# Side-chain replacements in a nanobody designed against a 2Fe-2S protein

The target is a 2Fe-2S iron-sulfur cluster-binding protein from Roseobacteraceae.

Target sequence: MIKITLVDADKATHELEVAAGSTLMEAARNNMIRGIDADCGGAAACGTCAMSFSSDWQHILQGRSEEEDDMLEFSVAEPEKCRLTCQIILTEEMNGLHATVETEQG

Starting nanobody, numbered sequentially along the chain: QVQLVESGGGLVRTGGSLRLSCAASGSIDEPYNTKWYRQAPGLQREWIATITSGGLEIYASSVEGRFTGSRENEETVYLYLNNLEPEDTAVYYCEVVFLRSGVSYWGQGTQVTVSS

This is the structural model for those sequences.
Amino acid sequence: MIKITLVDADKATHELEVAAGSTLMEAARNNMIRGIDADCGGAAACGTCAMSFSSDWQHILQGRSEEEDDMLEFSVAEPEKCRLTCQIILTEEMNGLHATVETEQG
Amino acid sequence: QVQLVESGGGLVRTGGSLRLSCAASGSIDEPYNTKWYRQAPGLQREWIATITSGGLEIYASSVEGRFTGSRENEETVYLYLNNLEPEDTAVYYCEVVFLRSGVSYWGQGTQVTVSS
């Protein structure tokens, strides 16, 4: 189990305990985090699962694909700070992760 | 209802390889992620791999470089186990997690035994 902190679309802060191996989108949906829409199918096909991260985390998260980069440029104002959470699989190194739900596409 | 069937386990010698499969059937109308776990006797179940519906593959450090997952089609995901060692002996499980509903299903497990 790892501990993560998510700030939802309403700016409410949630501290969660989640299992390694889950995607960050899965963790957010299972804990009813407002602003994450699971309808996109998880293939980087829409920007409704975007969150922003501080630069401290950029070296710990998995790398992004060209498809993710393209979707983020369409979906959010600051794509360099964001990731599609369906593309992030939680690992033990991510204990203490902080993330903020970004612009909803809805 | 969705049913999962794991297969491909067996007995192999150290350095050998196996291909496990996780086949989902039934009412599948949304994409899903597949996760692999293993449980050795007397130990807690250990996550070892996740293969997303979009093809992202992430592995636990204990198996990275030796195990490779792939999505064969909409129903089947494989996990290739290479360079097996006796400490890889365990029951291997798959879990599928459906992306829209969040519902998950588990297989019954397939035994992998690696002899010296």
């Amino acid at each position: 189990m790892i501990k993560i902190t998510l700030v939802d679309a309403d700016k409410a802060t949630h501290e969660l305990e989640v299992a390694a191996g889950s995607t960050l989108m899965e963790a957010a949906r299972n804990n009813m985090i407002r602003g994450i829409d699971a309808d996109c199918g998880g293939a980087a096909a829409c920007g409704t699962c975007a969150m922003s991260f501080s630069s401290d985390w950029q070296h710990i998260l998995q790398g992004r694909s060209e498809e993710e980069d393209d979707m983020l440029e369409f979906s959010v104002a600051e794509p360099e700070k964001c990731r599609l959470t369906c593309q992030i699989i939680l690992t033990e190194e991510m204990n203490g992760l902080h993330a903020t739900v970004e612009t909803e596409q809805g | 209802q969705v049913q999962l069937v794991e297969s491909g386990g067996g007995l192999v010698r150290t350095g050998g390889s196996l291909r496990l499969s996780c086949a989902a059937s039934g009412s599948i109308d949304e994409p899903y992620n597949t996760k692999w776990y293993r449980q050795a006797p007397g130990l807690q179940r250990e996550w070892i791999a996740t293969i997303t519906s979009g093809g992202l593959e992430i592995y636990a450090s204990s198996v990275e470089g030796r195990f490779t997952g792939s999505r064969e089609n909409e129903e089947t995901v494989y996990l290739y186990l290479n360079n097996l060692e006796p400490e890889d002996t365990a029951v291997y499980y798959c879990e599928v997690v459906f992306l829209r509903s969040g519902v998950s299903y588990w297989g019954q497990g397939t035994q992998v035994t690696v002899s010296s």

All structures and effects described here come from computational prediction, not from measurement.

## Mutant 1: F98L

F98L, in CDR3, is predicted to leave binding essentially unchanged. The phenylalanine only grazes target R29, and the leucine makes no lasting contact, so the ring appears to contribute little. The starting design is retained.

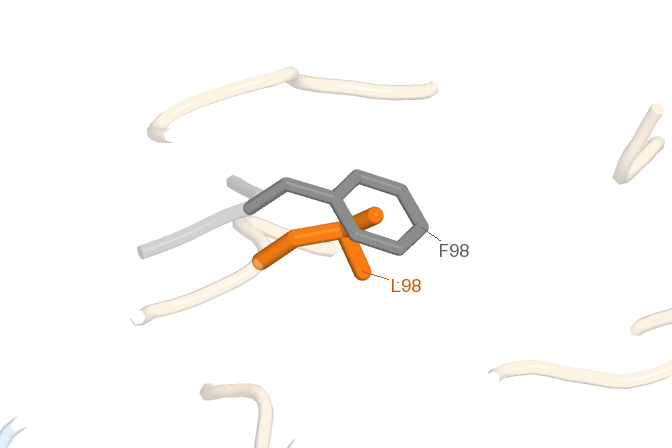
F98L, with no target residue near enough to draw; close-ups show the old side chain in gray, the new in orange and target residues in blue. Only one of the repeated predictions is pictured each time, with dashes for its possible hydrogen bonds; the text goes by what most predictions agree on, which may be fewer bonds.

## Mutant 2: G54L

G54L, in CDR2, is predicted to boost binding. Glycine has no steady contact, whereas leucine brushes target A43 and Q87. In CDR3, binder L99 also gains packing on target G42, and binder R100 on target G41. The leucine's own contacts are light, so it may act partly by settling the nanobody against the target. This becomes the best design so far.

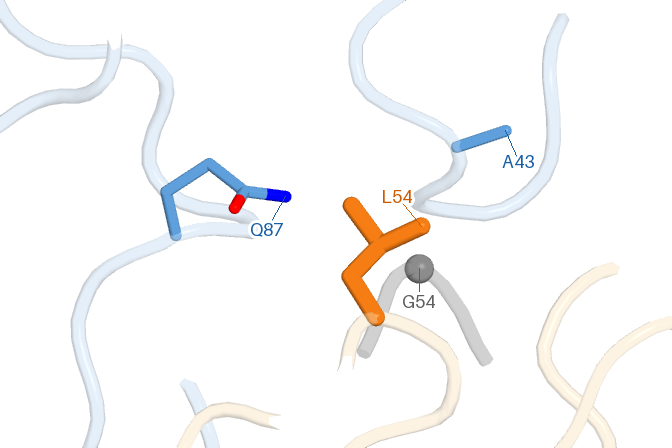
G54L with target A43 and Q87.

## Mutant 3: L99Y

The CDR3 replacement L99Y is expected to hurt. Leucine packs on target G41 and G42, and its backbone hydrogen-bonds to target R29. Tyrosine keeps the packing and reaches target M25 and C86, but the hydrogen bond disappears. Accommodating the ring may displace the backbone, and L99 stays.

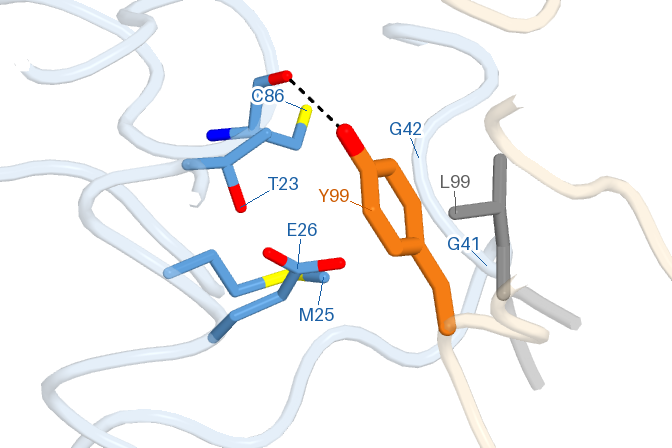
L99Y with target M25, G41, G42 and C86.

## Mutant 4: N33H/R100E

N33H/R100E is expected to be a much weaker binder than the best design so far. In CDR1, histidine packs on target T23, where asparagine only skims T23 and E26. In CDR3, arginine makes a backbone hydrogen bond to target R29 and packs on C40 and G41, all of which fade to marginal contacts with glutamate. Binder L56 also leaves target I89. A looser CDR3 is a plausible cause, but the replacements cannot be judged separately, and neither is kept.

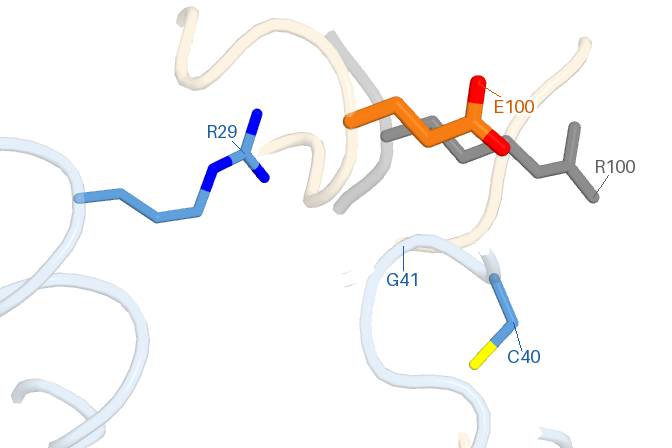
R100E with target R29, C40 and G41.

## Mutant 5: N33H/L99V

Combining N33H with L99V is predicted to impair binding. Histidine again rests on target T23. The shorter valine packs on target G47 and C86, giving up leucine's contacts with G41 and G42 and the backbone bond to R29. Binder R100 loses target G41 too. The R29 bond may matter, as with L99Y, although the histidine could share responsibility. Both replacements are dropped.

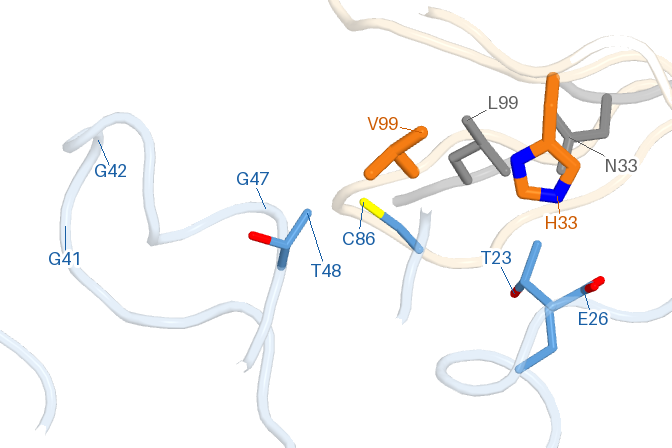
N33H/L99V with target T23, G41, G42, G47 and C86.

## Mutant 6: I58T

No appreciable change in binding is predicted for I58T, in CDR2. Isoleucine packs on target Q62 and I89, while threonine keeps I89 and hydrogen-bonds to Q62. Binder L56 gains packing on target Q87, and binder L99 on target E26. The position seems to tolerate a polar side chain, but I58 remains for now.

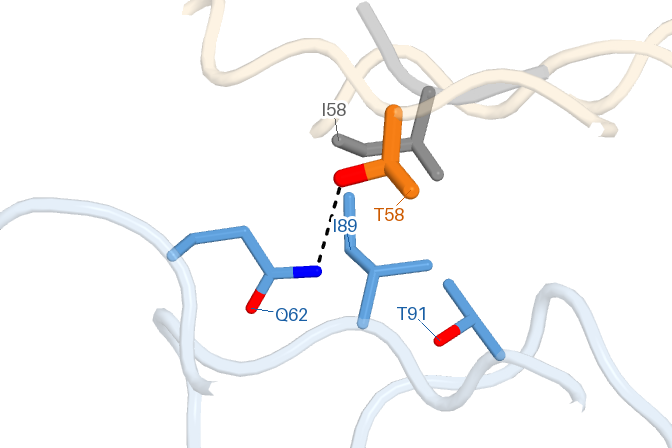
I58T with target Q62, I89 and T91.

## Mutant 7: L54K/F98L

L54K/F98L is predicted to diminish binding sharply. Beforehand, L54 lightly touches target A43 and Q87, and F98 has no steady partner. The mutant cannot be placed reliably on the target, so its contacts offer no explanation. Since F98L alone was neutral in the starting design, the charged lysine is the likelier cause. Neither is adopted.

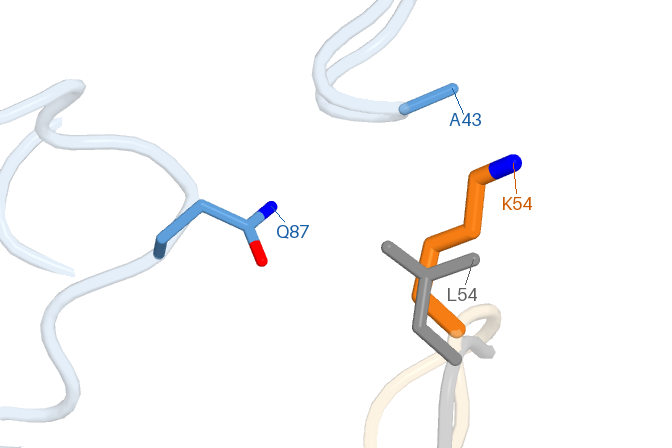
L54K with target A43 and Q87.

## Mutant 8: L54Y

L54Y is expected to give a weaker binder. Tyrosine packs on target A43, which leucine only brushes, and no longer touches Q87. The closer contact brings no benefit, perhaps because a rigid ring fits here less well than a flexible aliphatic chain. L54 is retained.

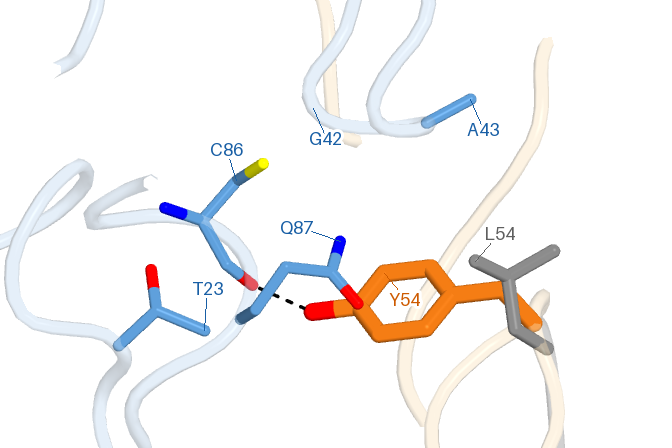
L54Y with target A43 and Q87.

## Mutant 9: N33F/L99V

The pair N33F/L99V is expected to hurt. Phenylalanine spreads over target T23, M25, E26, G42 and C86, well beyond asparagine's reach. Valine moves to target M25 and E26, again without leucine's glycine contacts or the bond to R29. Binder P31, L56 and R100 gain packing on target A43, Q62 and D39, respectively, but binder K35 loses its hydrogen bond to target S22. The added packing apparently fails to offset the lost interactions, and the pair is discarded.

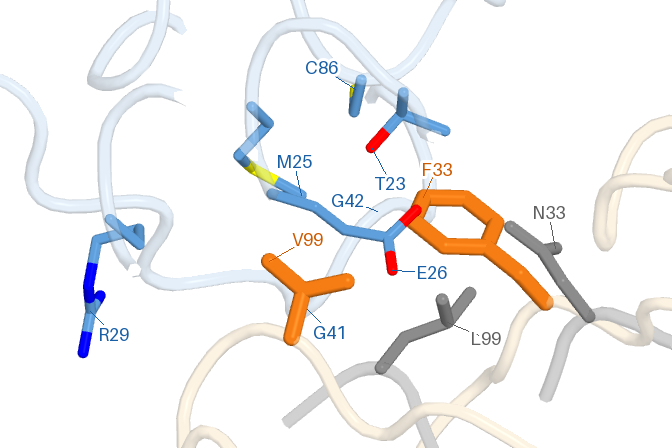
N33F/L99V with target T23, M25, E26, G41, G42 and C86.

## Mutant 10: L56Y/F98L

L56Y/F98L is predicted to improve binding. In CDR2, L56 packs only on target I89. Tyrosine instead lies against target G63, R64, E68 and Q87, hydrogen-bonding to the backbone of G63 and S65 and to the side chains of S65 and E68. L98 merely grazes target R29.

The nanobody also shifts on the target. Binder N33 now hydrogen-bonds to the backbone of target C86, and binder T52 bonds to and packs on target Q87. Binder K35 loses its bond to target S22, and binder L99 leaves target G41. Given the earlier neutrality of F98L, the tyrosine probably drives the gain, offering both a ring for packing and a hydroxyl for this polar patch. Both replacements enter the best design so far.

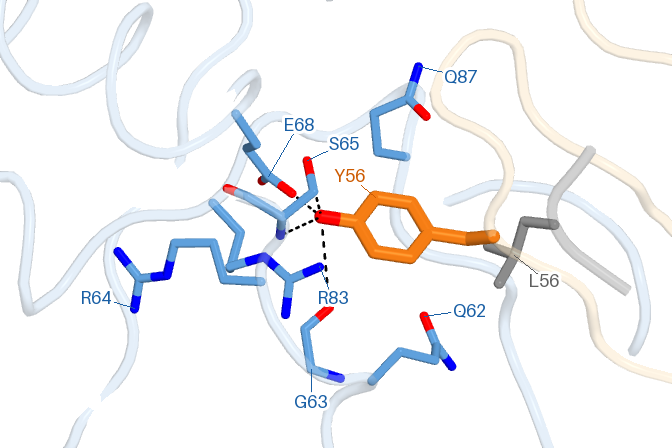
L56Y with target G63, R64, S65, E68 and Q87.

## Mutant 11: Y56W

A large drop in binding is predicted for Y56W. Tryptophan retains only the packing on target G63 and forms none of tyrosine's hydrogen bonds. Binder L54, which packs on target E67 and E68 in the shifted arrangement, loses those contacts, although binder L99 regains target G41. Aromatic bulk thus seems insufficient without tyrosine's shape and hydroxyl. Y56 stays.

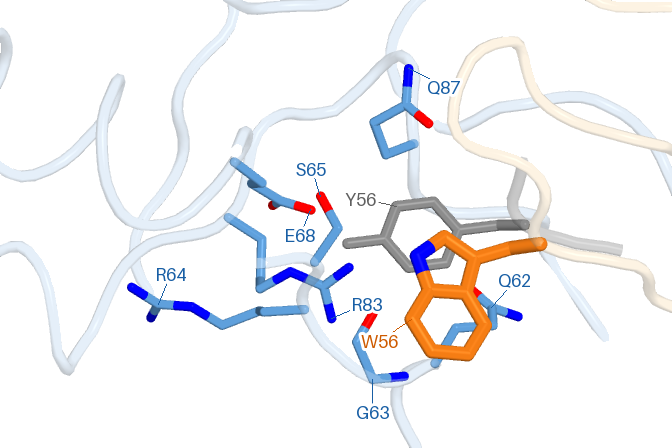
Y56W with target G63, R64, S65, E68 and Q87.

## Mutant 12: L54I

L54I is predicted to impair binding. Both isomers pack on target E67, E68 and Q87, but only leucine makes a backbone hydrogen bond to Q87. Binder Y56 gains packing on target S65, while binder I58 loses target T91. Isoleucine branches closer to the main chain, which may disturb the geometry of that bond. Leucine is kept.

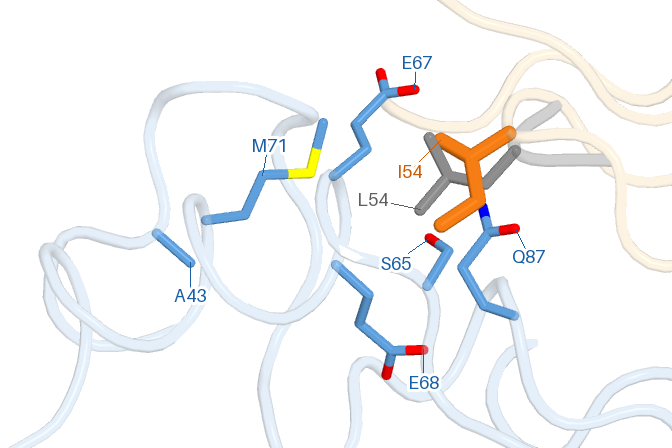
L54I with target E67, E68 and Q87.

## Mutant 13: I58E

I58E is expected to help. Glutamate preserves isoleucine's packing on target I89 and T91, loses Q62, and forms no new hydrogen bond or salt bridge. These contacts do not account for the gain. The mutant becomes the best design so far.

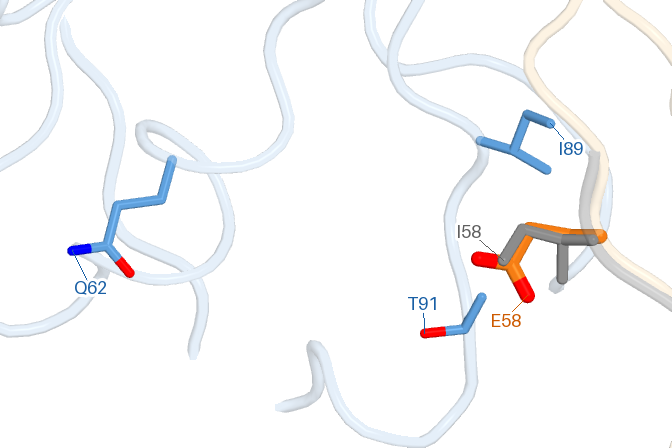
I58E with target Q62, I89 and T91.

## Mutant 14: L54E/Y56F

With L54E/Y56F, the nanobody is expected to be a far weaker binder. Glutamate keeps the packing and backbone bond at target Q87, touches A43 and hydrogen-bonds to S65. However, it abandons leucine's packing on target E67, E68 and M71 and puts a negative charge near E67. Phenylalanine packs on target G63 and Q87 but lacks the hydroxyl, and the bonds to S65 and E68 vanish. Binder L99 and R100 gain target G41. Charge repulsion and lost hydrogen bonds may both contribute, and neither replacement is retained.

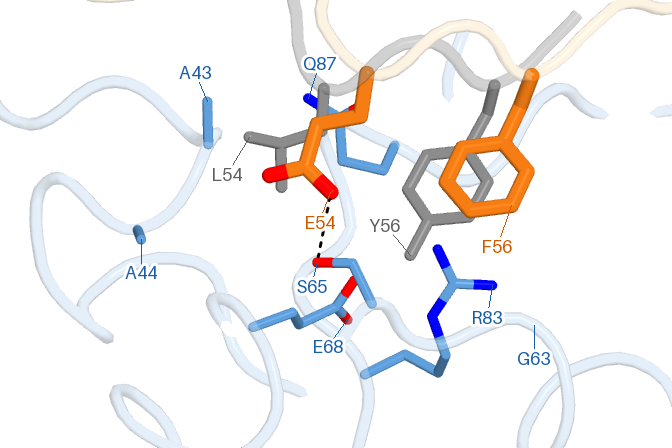
L54E/Y56F with target A43, G63, S65, E68 and Q87.

## Mutant 15: S101D

S101D, in CDR3, is expected neither to help nor to hurt. Serine has no steady contact, and aspartate only skims target R29 and A38. Despite the opposite charges, no salt bridge forms with R29. S101 remains.

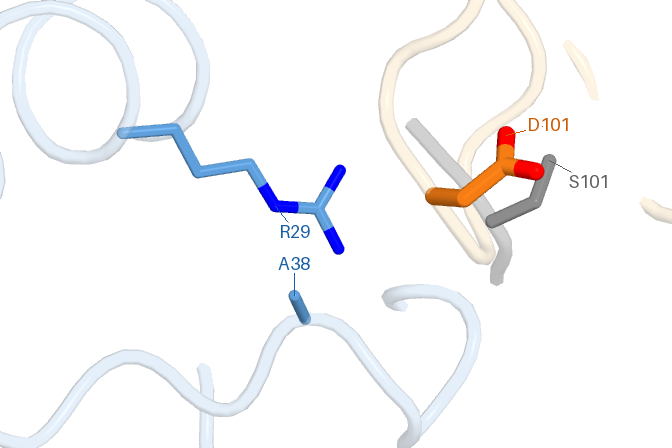
S101D with target R29 and A38.

## Mutant 16: T52E

The CDR2 replacement T52E is predicted to diminish binding severely. Threonine hydrogen-bonds to target Q87 and packs on Q87 and I89, whereas the mutant yields no dependable binding arrangement. A longer, charged side chain may be hard to bury in this space. T52 is kept.

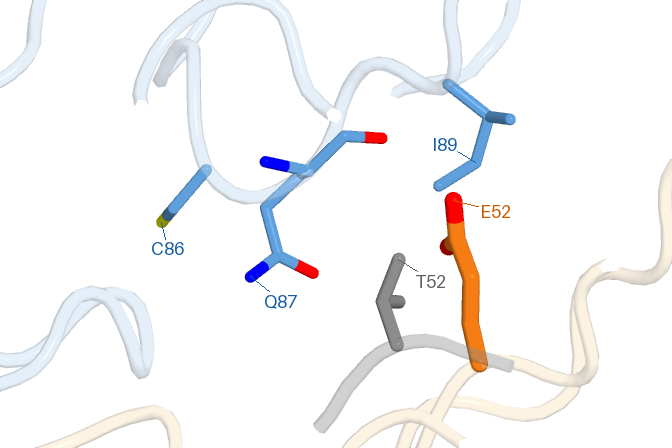
T52E with target C86, Q87 and I89.

## Mutant 17: T50S/T52Q

T50S/T52Q, both in CDR2, is predicted to impair binding. Serine still packs on target I89 but loses threonine's hydrogen bond to the backbone of target G21. Glutamine keeps the packing on target Q87 and I89, exchanging the Q87 bond for one to the backbone of C86. Binder K35 picks up the G21 bond, and framework W47 gains target I89. The original threonines appear to fit better, though their contributions are not separated, and both stay.

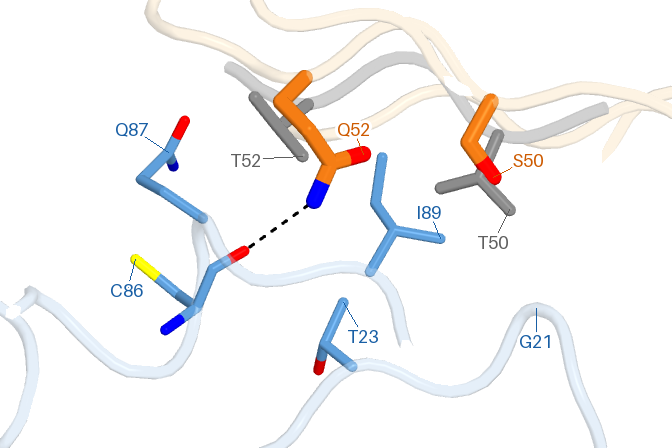
T50S/T52Q with target G21, C86, Q87 and I89.

## What the predictions favor

The best design overall is mutant 13, carrying G54L/L56Y/I58E/F98L. Its interface is modelled with confidence, and it is expected to be a far stronger binder than the starting nanobody.

Final sequence: QVQLVESGGGLVRTGGSLRLSCAASGSIDEPYNTKWYRQAPGLQREWIATITSLGYEEYASSVEGRFTGSRENEETVYLYLNNLEPEDTAVYYCEVVLLRSGVSYWGQGTQVTVSS

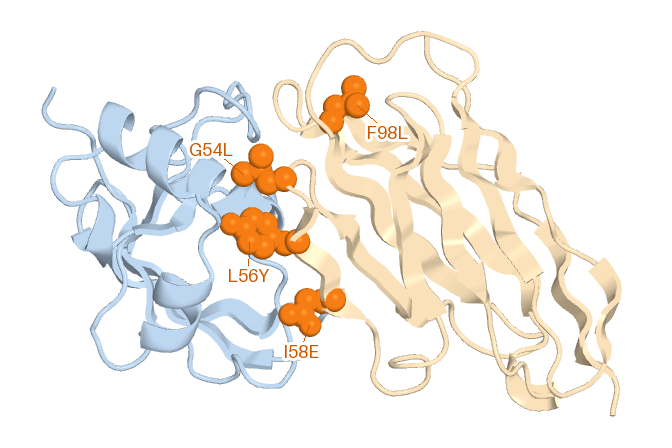
The final complex, with the target in pale blue, the binder in pale orange and side chains that differ from the start as orange spheres.

The predictions favor an interface carried by CDR2 around target Q87, which hydrogen-bonds to binder T52, S53 and the backbone of L54. Position 54 prefers leucine, lying against target E67, E68 and M71. Position 56 prefers tyrosine, with its hydrogen bonds to target S65 and E68. Small, polar threonines suit positions 50 and 52 beside target I89, and glutamate is favored at 58 for reasons that remain unclear.

Outside CDR2, binder N33 bonds to the backbone of target C86, K35 forms a salt bridge with target E26, and W47 covers target A20 and G21. Leucine at binder position 99 preserves the backbone bond to target R29, while positions 98 and 101 tolerate the replacements tried.

The predictions disfavor glutamate at binder position 52, isoleucine or tyrosine at 54, tryptophan at 56 and tyrosine at 99. Charge at 54, phenylalanine at 56, valine at 99, glutamate at 100 and rings at 33 are also suspect, though seen only in combinations. Extra packing is generally not favored when it costs an existing hydrogen bond.